User: How does a helical binder grip a surface where hydrophobic side chains lie among acidic groups and exposed backbone? The target is KEOPS complex subunit Pcc1, and the design is a 66-residue minibinder.

Target sequence: MDQSAREVLLYGDDRMAVTSTNDSAATTTAVVTIRIPCGADGDLVTDAEERLSRVKDVNSVTIDKLHSIDPNLSATVITIEITLHWTATMTDEEISDRLAEVSGLESVQWAE

Starting binder: PSPAARRRMRYLRRLRRRLRVFHRRAIAIVRRMGTGGDPELSEAAVTASFNVLLDEIERELAELAQ

The predicted pose of the binder on its target:
Amino acid sequence: MDQSAREVLLYGDDRMAVTSTNDSAATTTAVVTIRIPCGADGDLVTDAEERLSRVKDVNSVTIDKLHSIDPNLSATVITIEITLHWTATMTDEEISDRLAEVSGLESVQWAE
Amino acid sequence: PSPAARRRMRYLRRLRRRLRVFHRRAIAIVRRMGTGGDPELSEAAVTASFNVLLDEIERELAELAQ
């Protein structure tokens, strides 16, 4: 409903968040589902964080909350709430294009 | 057991080890981040999800070993 709520959480009408107050206008909060193969080294969240941090124009990634862990014999699928800190203000289309490049990413649900 | 069975058993033991590592780290995440009271993210529920998979592996290993 509200572009304003989106602006507070993302970039969006983000003129409030882009201000010189150091509020990050270049952030995206989303719930993502990521498939982590059982052969992968490291832990599940670290692997997901690394995959997300390699996205073009991502400055950093914060893992805010674990929503689910669904193991199977070939992989474990995790659902996590994340905040992506972009190097610049991003459009919704640019964000979608960047996330489409994430290996193992099965779904994205935007937090509002 | 046959050579093919021995290869399958080695694979299953390796998979079991990796699943145990994933389980332990999943529990550590649940403990650190808190679950907000979500019953599907309780330590017991997460453990049950991993145990289903580990039980399947144990059953196949037992079958292969005769």
């Amino acid at each position: 409903m509200d572009q304003s709520a989106r602006e507070v959480l993302l970039y969006g009408d983000d003129r409030m968040a882009v201000t010189s107050t150091n509020d990050s206008a270049a952030t995206t909060t989303a719930v993502v589902t990521i498939r982590i193969p059982c052969g992968a080294d490291g832990d599940l969240v670290t692997d997901a964080e690394e995959r997300l941090s390699r996205v073009k124009d991502v400055n950093s990634v914060t893992i805010d909350k674990l929503h689910s862990i669904d193991p199977n014999l070939s992989a474990t699928v995790i659902t996590i709430e994340i905040t992506l800190h972009w190097t610049a203000t991003m459009t919704d289309e640019e964000i979608s294009d960047r996330l489409a490049e994430v290996s193992g990413l099965e779904s994205v649900q935007w937090a509002e | 057991p046959s050579p093919a069975a021995r290869r399958r058993m080695r694979y299953l033991r390796r998979l079991r080890r990796r699943l145990r590592v994933f389980h332990r780290r999943a529990i550590a995440i649940v403990r650190r981040m808190g679950t907000g009271g979500d019953p599907e993210l309780s330590e017991a529920a997460v453990t049950a999800s991993f145990n289903v998979l580990l039980d399947e592996i144990e059953r196949e290993l037992a079958e292969l070993a005769q």

Model: It has to cover the greasy patches without burying polar groups that lack a partner. Every structure and outcome here is a computational prediction, and none comes from an assay.

At the start, the binder's first helix lies along target residues that include C38, G39, L44, V45 and L66. The binder's connecting loop rests L41 against the target strand at L66, H67 and S68, and its second helix covers target P71, N72 and L73. Each variant is compared with the baseline, meaning the best design so far.

User: What does L53M do in the second helix?

Model: It ranks worse. Binder L53 sits against target P71, N72 and L73, whereas the methionine variant cannot be placed reliably. Both side chains are hydrophobic, so leucine's compact, branched shape may be what suits this patch.

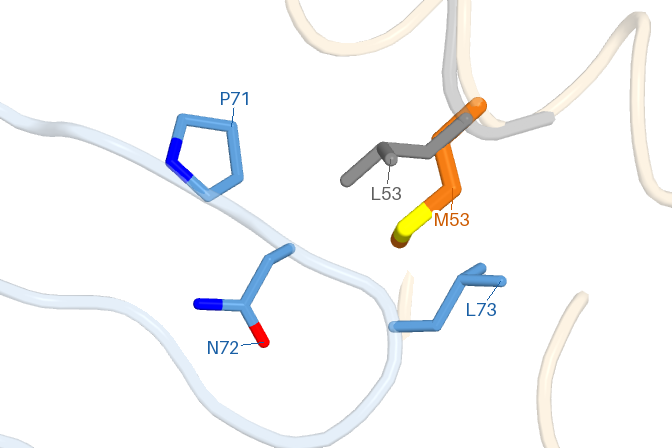
L53M overlaid on the baseline pose near P71, N72 and L73, with the old side chain gray, the new one orange and target residues blue. Dashes in these pictures mark polar contacts in a single prediction; the discussion ignores those that don't recur across predictions.

User: And I57K, a turn further along?

Model: The predicted effect is negative. Isoleucine meets target L73, and with lysine the binder's position becomes uncertain. A charged, flexible side chain is plausibly a poor neighbor for that leucine.

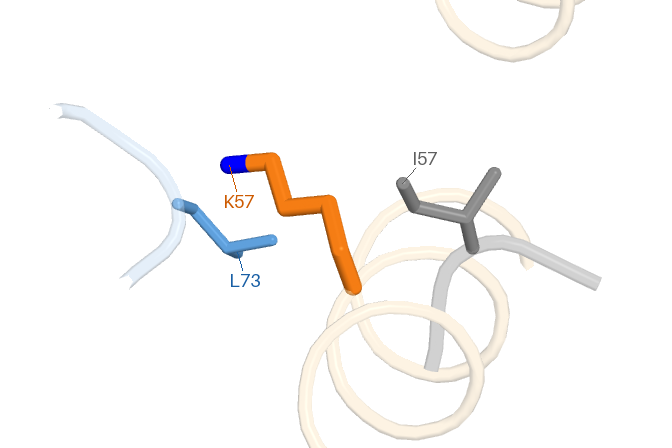
I57K laid onto the baseline pose beside target L73.

User: What about F50E in the same helix?

Model: Predicted affinity falls. The phenylalanine ring covers target I69 and P71. No dependable pose emerges for glutamate, but pressing a carboxylate onto those nonpolar residues would probably cost it water and offer little in return.

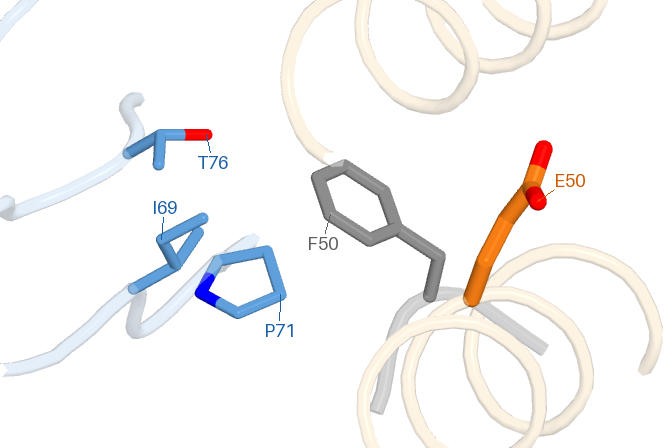
F50E superimposed on the baseline pose, with target I69, P71 and T76.

User: In the first helix, how does R18F fare?

Model: It is a poorer predicted binder. Arginine lies against target G39 and hydrogen-bonds to its backbone. A phenylalanine side chain cannot make that bond, though the variant's placement is too uncertain to establish this as the cause.

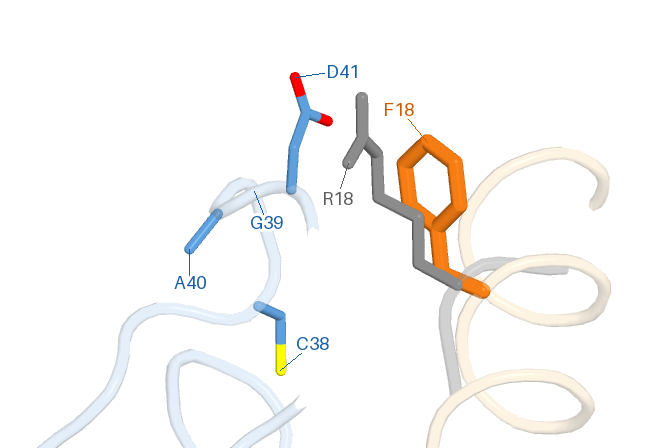
R18F set on the baseline pose by target C38, G39, A40 and D41.

User: What happens with D38N in the binder's loop?

Model: The modelled interaction gets stronger, and D38N joins the baseline. Aspartate only grazes target H67, while asparagine hydrogen-bonds to its backbone. The amide can donate a hydrogen bond and carries no charge, which may suit the strand better.

Elsewhere, binder L15 gains contact with target L73, binder M33 with target L66, and binder R18 with target C38. R18 also loses its bond to target G39, so that bond appears dispensable.

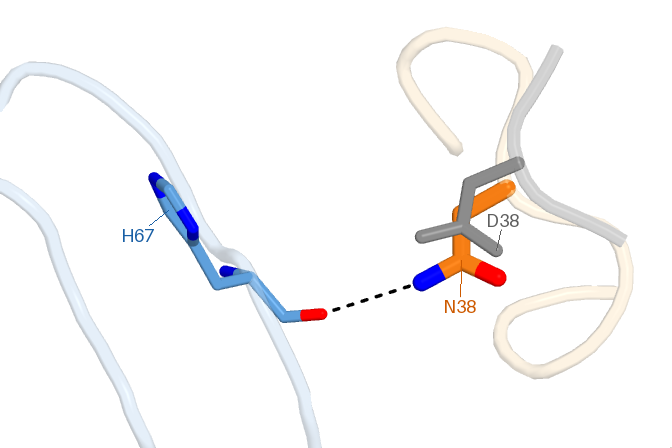
D38N beside target H67.

User: Back in the first helix, what about R25V?

Model: This variant ranks worse. In the baseline, binder R25 reaches a target loop and hydrogen-bonds to the backbone of A40 and G42. Valine yields no trustworthy pose. It may be too short to span the gap, and it generally favors helices less.

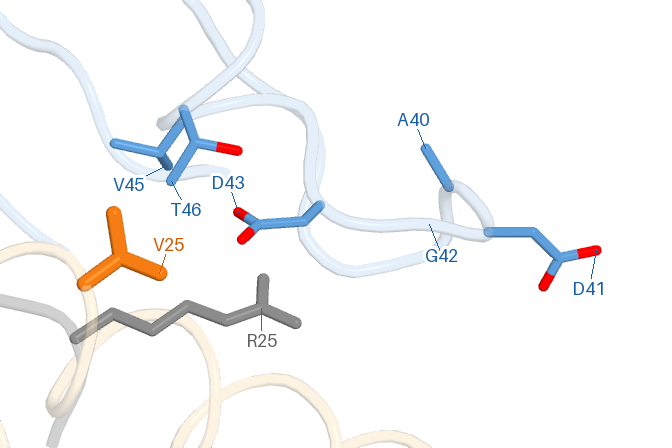
R25V with target A40, D41, G42, D43, V45 and T46.

User: Does L15S, earlier in that helix, change anything?

Model: The ranking stays about the same, so the baseline keeps leucine. Serine only brushes target L73, which leucine rests against. Contacts from binder F22 to target I36 and from binder L53 to target L73 also disappear, apparently at little cost.

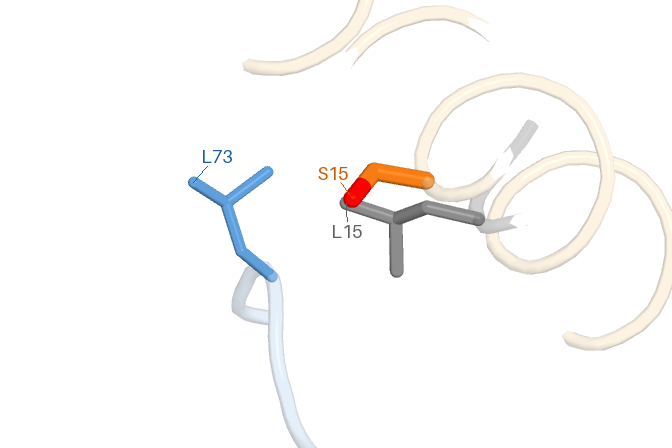
L15S next to target L73.

User: How about a larger ring, with F22W?

Model: The predicted effect is neutral, and the swap is not kept. Phenylalanine, in the first helix, touches target I36, P37, C38, L44 and T76. Tryptophan retains only C38, and binder R18 loses its own contact with that cysteine. The phenylalanine's broad packing may therefore contribute less than it seems to.

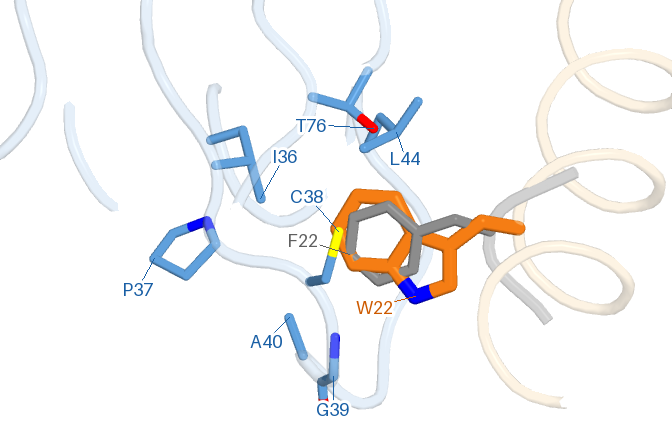
F22W among target I36, P37, C38, G39, A40, L44 and T76.

User: And a ring in the second helix, with I57F?

Model: Predicted affinity falls sharply. Isoleucine's contact with target L73 gives way to a complex with no well-defined arrangement. Since both lysine and phenylalanine do poorly, size and shape probably matter here along with hydrophobicity.

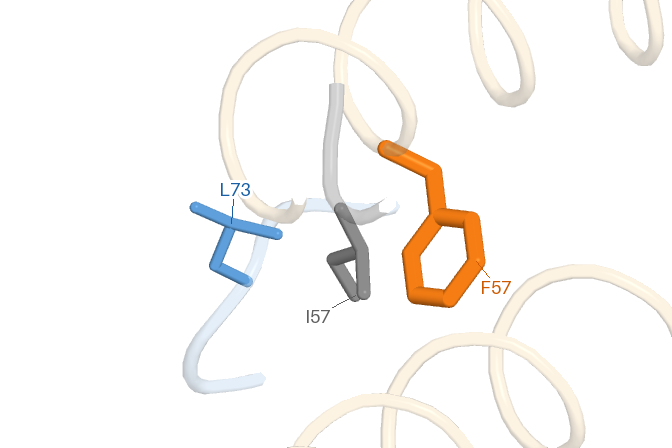
I57F overlaid on the baseline pose near target L73.

User: What does L15R do?

Model: It ranks about level, leaving the baseline as it is. Leucine's packing against target L73 becomes a glancing approach by arginine to target C38 and L73. Together with the serine variant, this suggests a tolerant position at the rim of the interface.

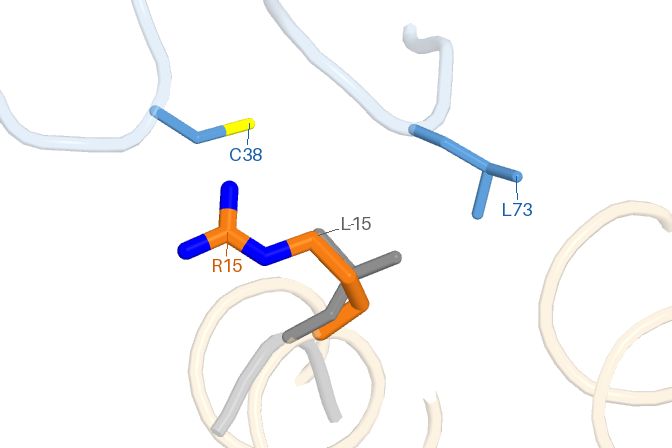
L15R with target C38 and L73.

User: How does R25Y compare?

Model: The modelled interaction is about as strong as before, and arginine stays. Tyrosine gives up the backbone bonds to target A40 and G42 but lies against G42 and D43. Its packing may compensate, which would mean that reaching this loop, as valine probably cannot, matters more than charge.

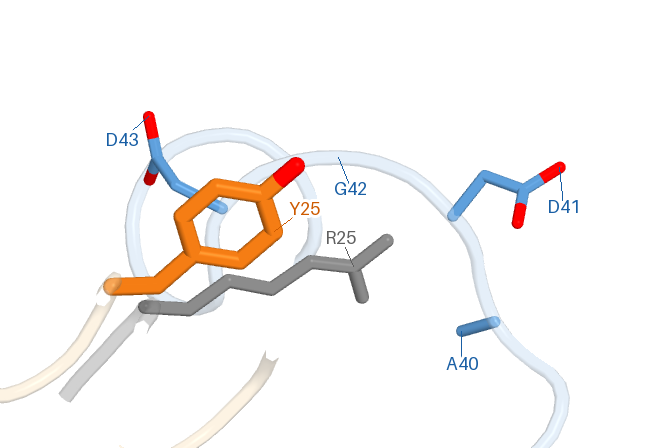
R25Y beside target A40, D41, G42 and D43.

User: What about F50I?

Model: It is a far poorer predicted binder. In this baseline the ring rests on target P71, and isoleucine leaves the docking unresolved. Aromatic faces often stack well on proline, which could explain why neither glutamate nor an aliphatic side chain substitutes.

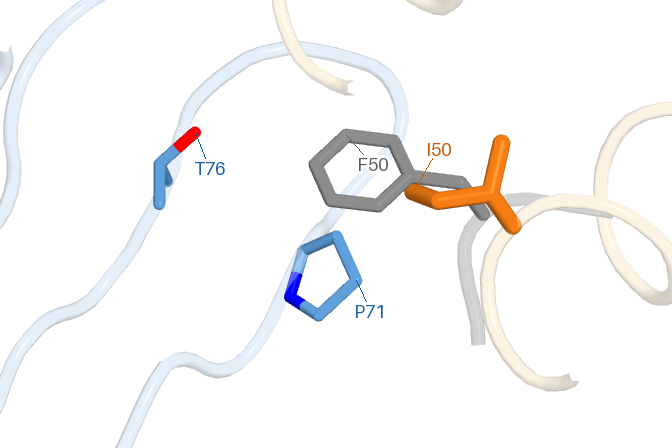
F50I with target P71 and T76.

User: And M33I, near the end of the first helix?

Model: The predicted effect is negative. Methionine contacts K65 and L66 on the target strand, while the isoleucine variant has no reliable placement. A shorter side chain that branches close to the backbone may fail to reach the same surface.

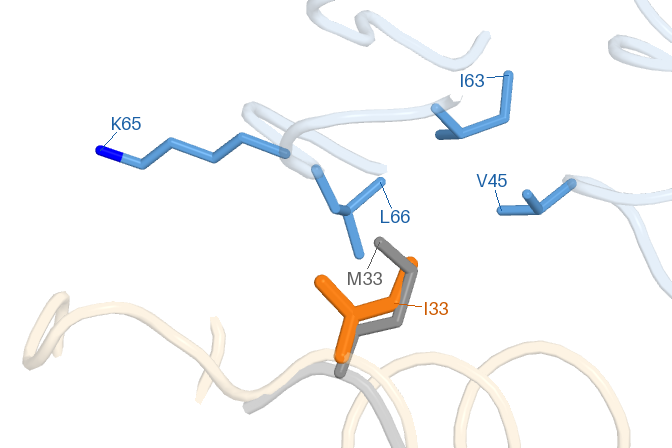
M33I laid onto the baseline pose, with target V45, I63, K65 and L66.

User: What comes of I29S, a turn earlier?

Model: Predicted affinity rises greatly, so the baseline now carries I29S/D38N. Isoleucine leans on target D43, L44 and V45, whereas serine hydrogen-bonds to the backbone of L44. A small hydroxyl may satisfy a backbone group that isoleucine merely covers.

The surroundings shift too. Binder R32 gains a hydrogen bond to target T46, binder R25 meets target L44, and binder F22 meets target A75, while binder I57 loses touch with target L73. Some of the benefit may come from this resettling.

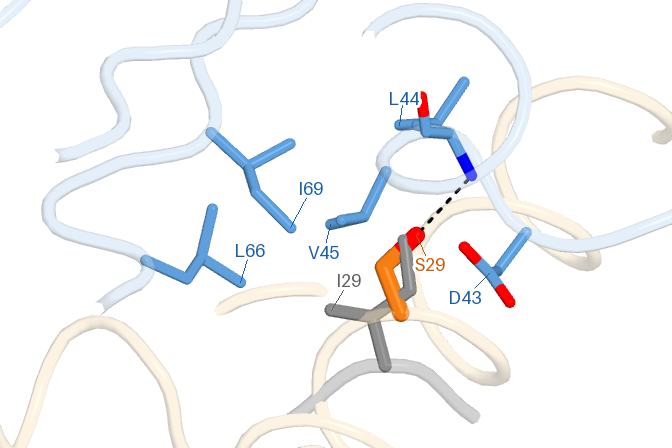
I29S among target D43, L44, V45, L66 and I69.

User: How does L53N fare on that baseline?

Model: The modelled interaction gets weaker. Leucine spans target P71, N72 and L73, but asparagine only skims P71. Taken with methionine's result, this points to a need for both nonpolar surface and a leucine-like shape.

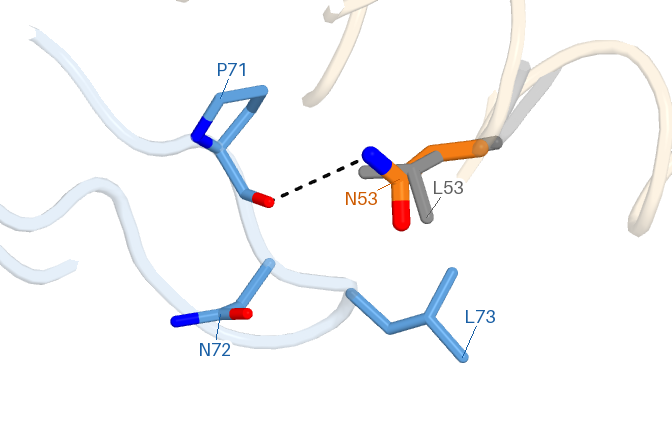
L53N by target P71, N72 and L73.

User: What about F22S?

Model: It ranks better and is carried forward, giving F22S/I29S/D38N. Phenylalanine contacts target I36, P37, C38, L44, A75 and T76, while serine makes only faint contact with C38 and T76. The contacts do not explain the gain, though the tryptophan variant also suggests that this packing is expendable.

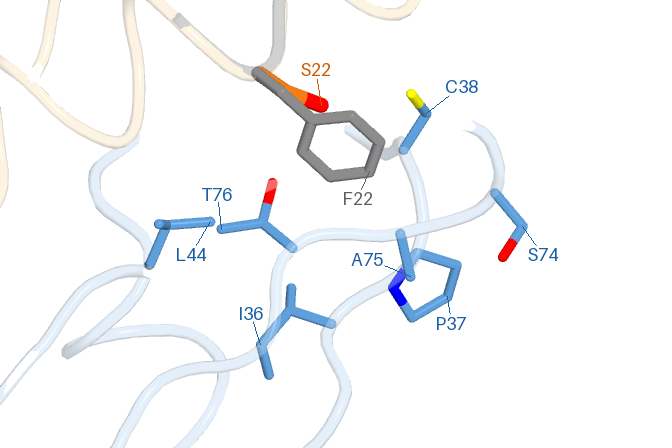
F22S with target I36, P37, C38, L44, S74, A75 and T76.

User: And M33Q?

Model: The predicted effect is strongly negative. Methionine now nestles among target V45, I63, K65 and L66. Glutamine keeps only V45 and L66, and binder R32 loses its packing on target V45. Given isoleucine's result as well, this largely hydrophobic patch seems to prefer a side chain that is both long and nonpolar.

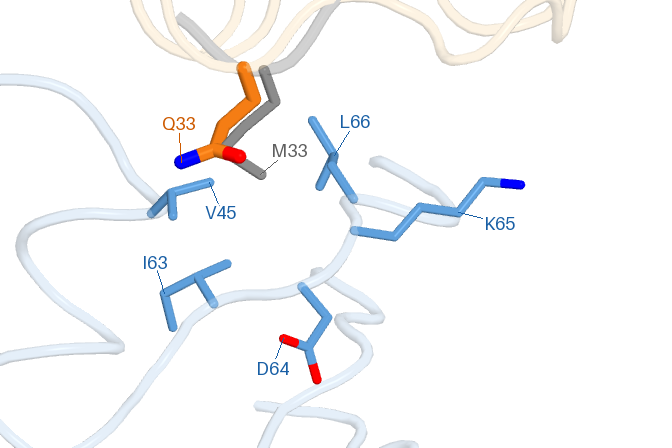
M33Q among target V45, I63, D64, K65 and L66.

User: What does S29N do?

Model: It ranks far worse. Asparagine keeps the bond to the backbone of target L44, adds one to D43, and presses against D43 and V45. However, binder R25 loses its packing on target A40 and L44, and binder R32 on target V45, although binder I57 regains target L73. Like isoleucine, asparagine may be too bulky to let the helix settle closely.

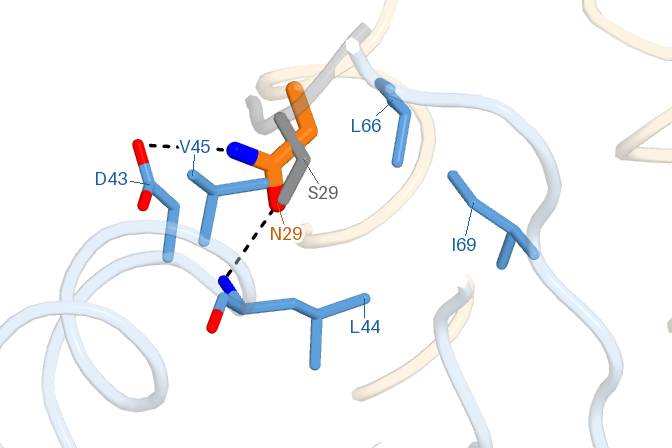
S29N with target D43, L44, V45, L66 and I69.

User: How about L19K in the first helix?

Model: Predicted affinity is essentially unchanged, so leucine stays. It lies at the fringe of target C38, N72 and L73. Lysine hydrogen-bonds to the backbone of N72 and L73 and rests against L73, which binder I57 also touches again. The cost of desolvating and ordering lysine may offset those additions.

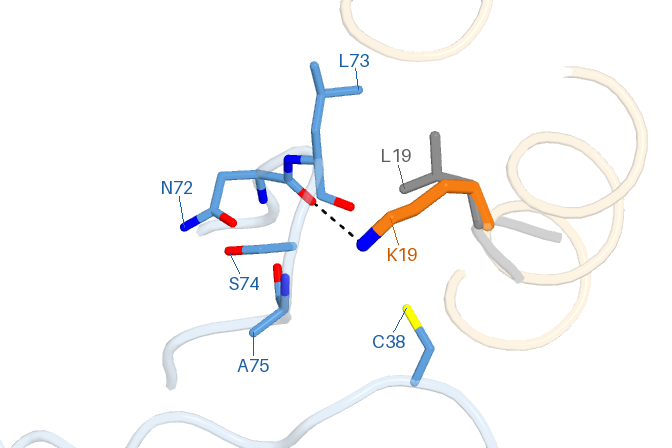
L19K near target C38, N72, L73, S74 and A75.

User: Which design is best overall?

Model: The F22S/I29S/D38N variant, which ranks far better than the start and has a confidently predicted interface.

Its sequence: PSPAARRRMRYLRRLRRRLRVSHRRAIASVRRMGTGGNPELSEAAVTASFNVLLDEIERELAELAQ

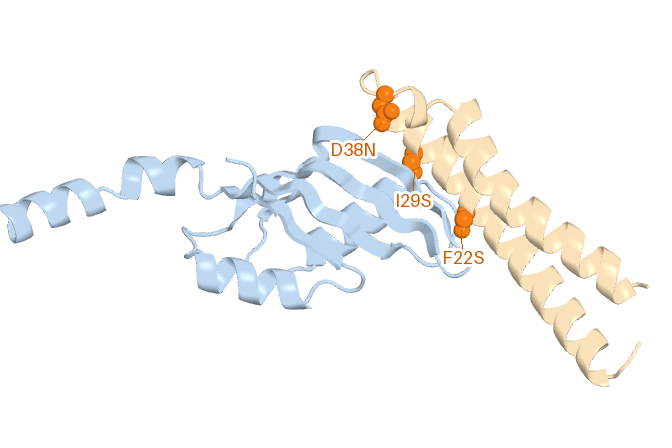
The whole final complex, with the target pale blue, the binder pale orange and the side chains changed by F22S/I29S/D38N as orange spheres.

User: So what does this target want from a binder?

Model: The predictions favor hydrogen bonds to the target's backbone: from binder S29 to L44, from binder N38 to H67, and from binder R25 to A40 and G42. Binder position 29 does best with small, polar serine, position 38 with a neutral amide, and position 25 with a long side chain, either arginine or tyrosine. In the final model, binder R25 also forms a salt bridge with target D47, and binder R32 pairs with target D43 and E49, though no swap tests R32.

They also favor closely fitted hydrophobic groups: binder M33 against target V45, I63, K65 and L66, binder F50 on target P71, and binder L53 across target P71, N72 and L73. Binder L41 lies along the target strand but is untested. Binder R18 and I57 are best retained, even though I57 no longer packs against the target in the final model. Binder positions 15 and 19 tolerate the swaps tried, and position 22 prefers serine to phenylalanine.

The predictions disfavor bulk at binder position 29, valine at 25, phenylalanine at 18 or 57, and polar or charged replacements at 33, 50, 53 and 57. At those last positions, even the differently shaped hydrophobic side chains tried lower the predicted affinity.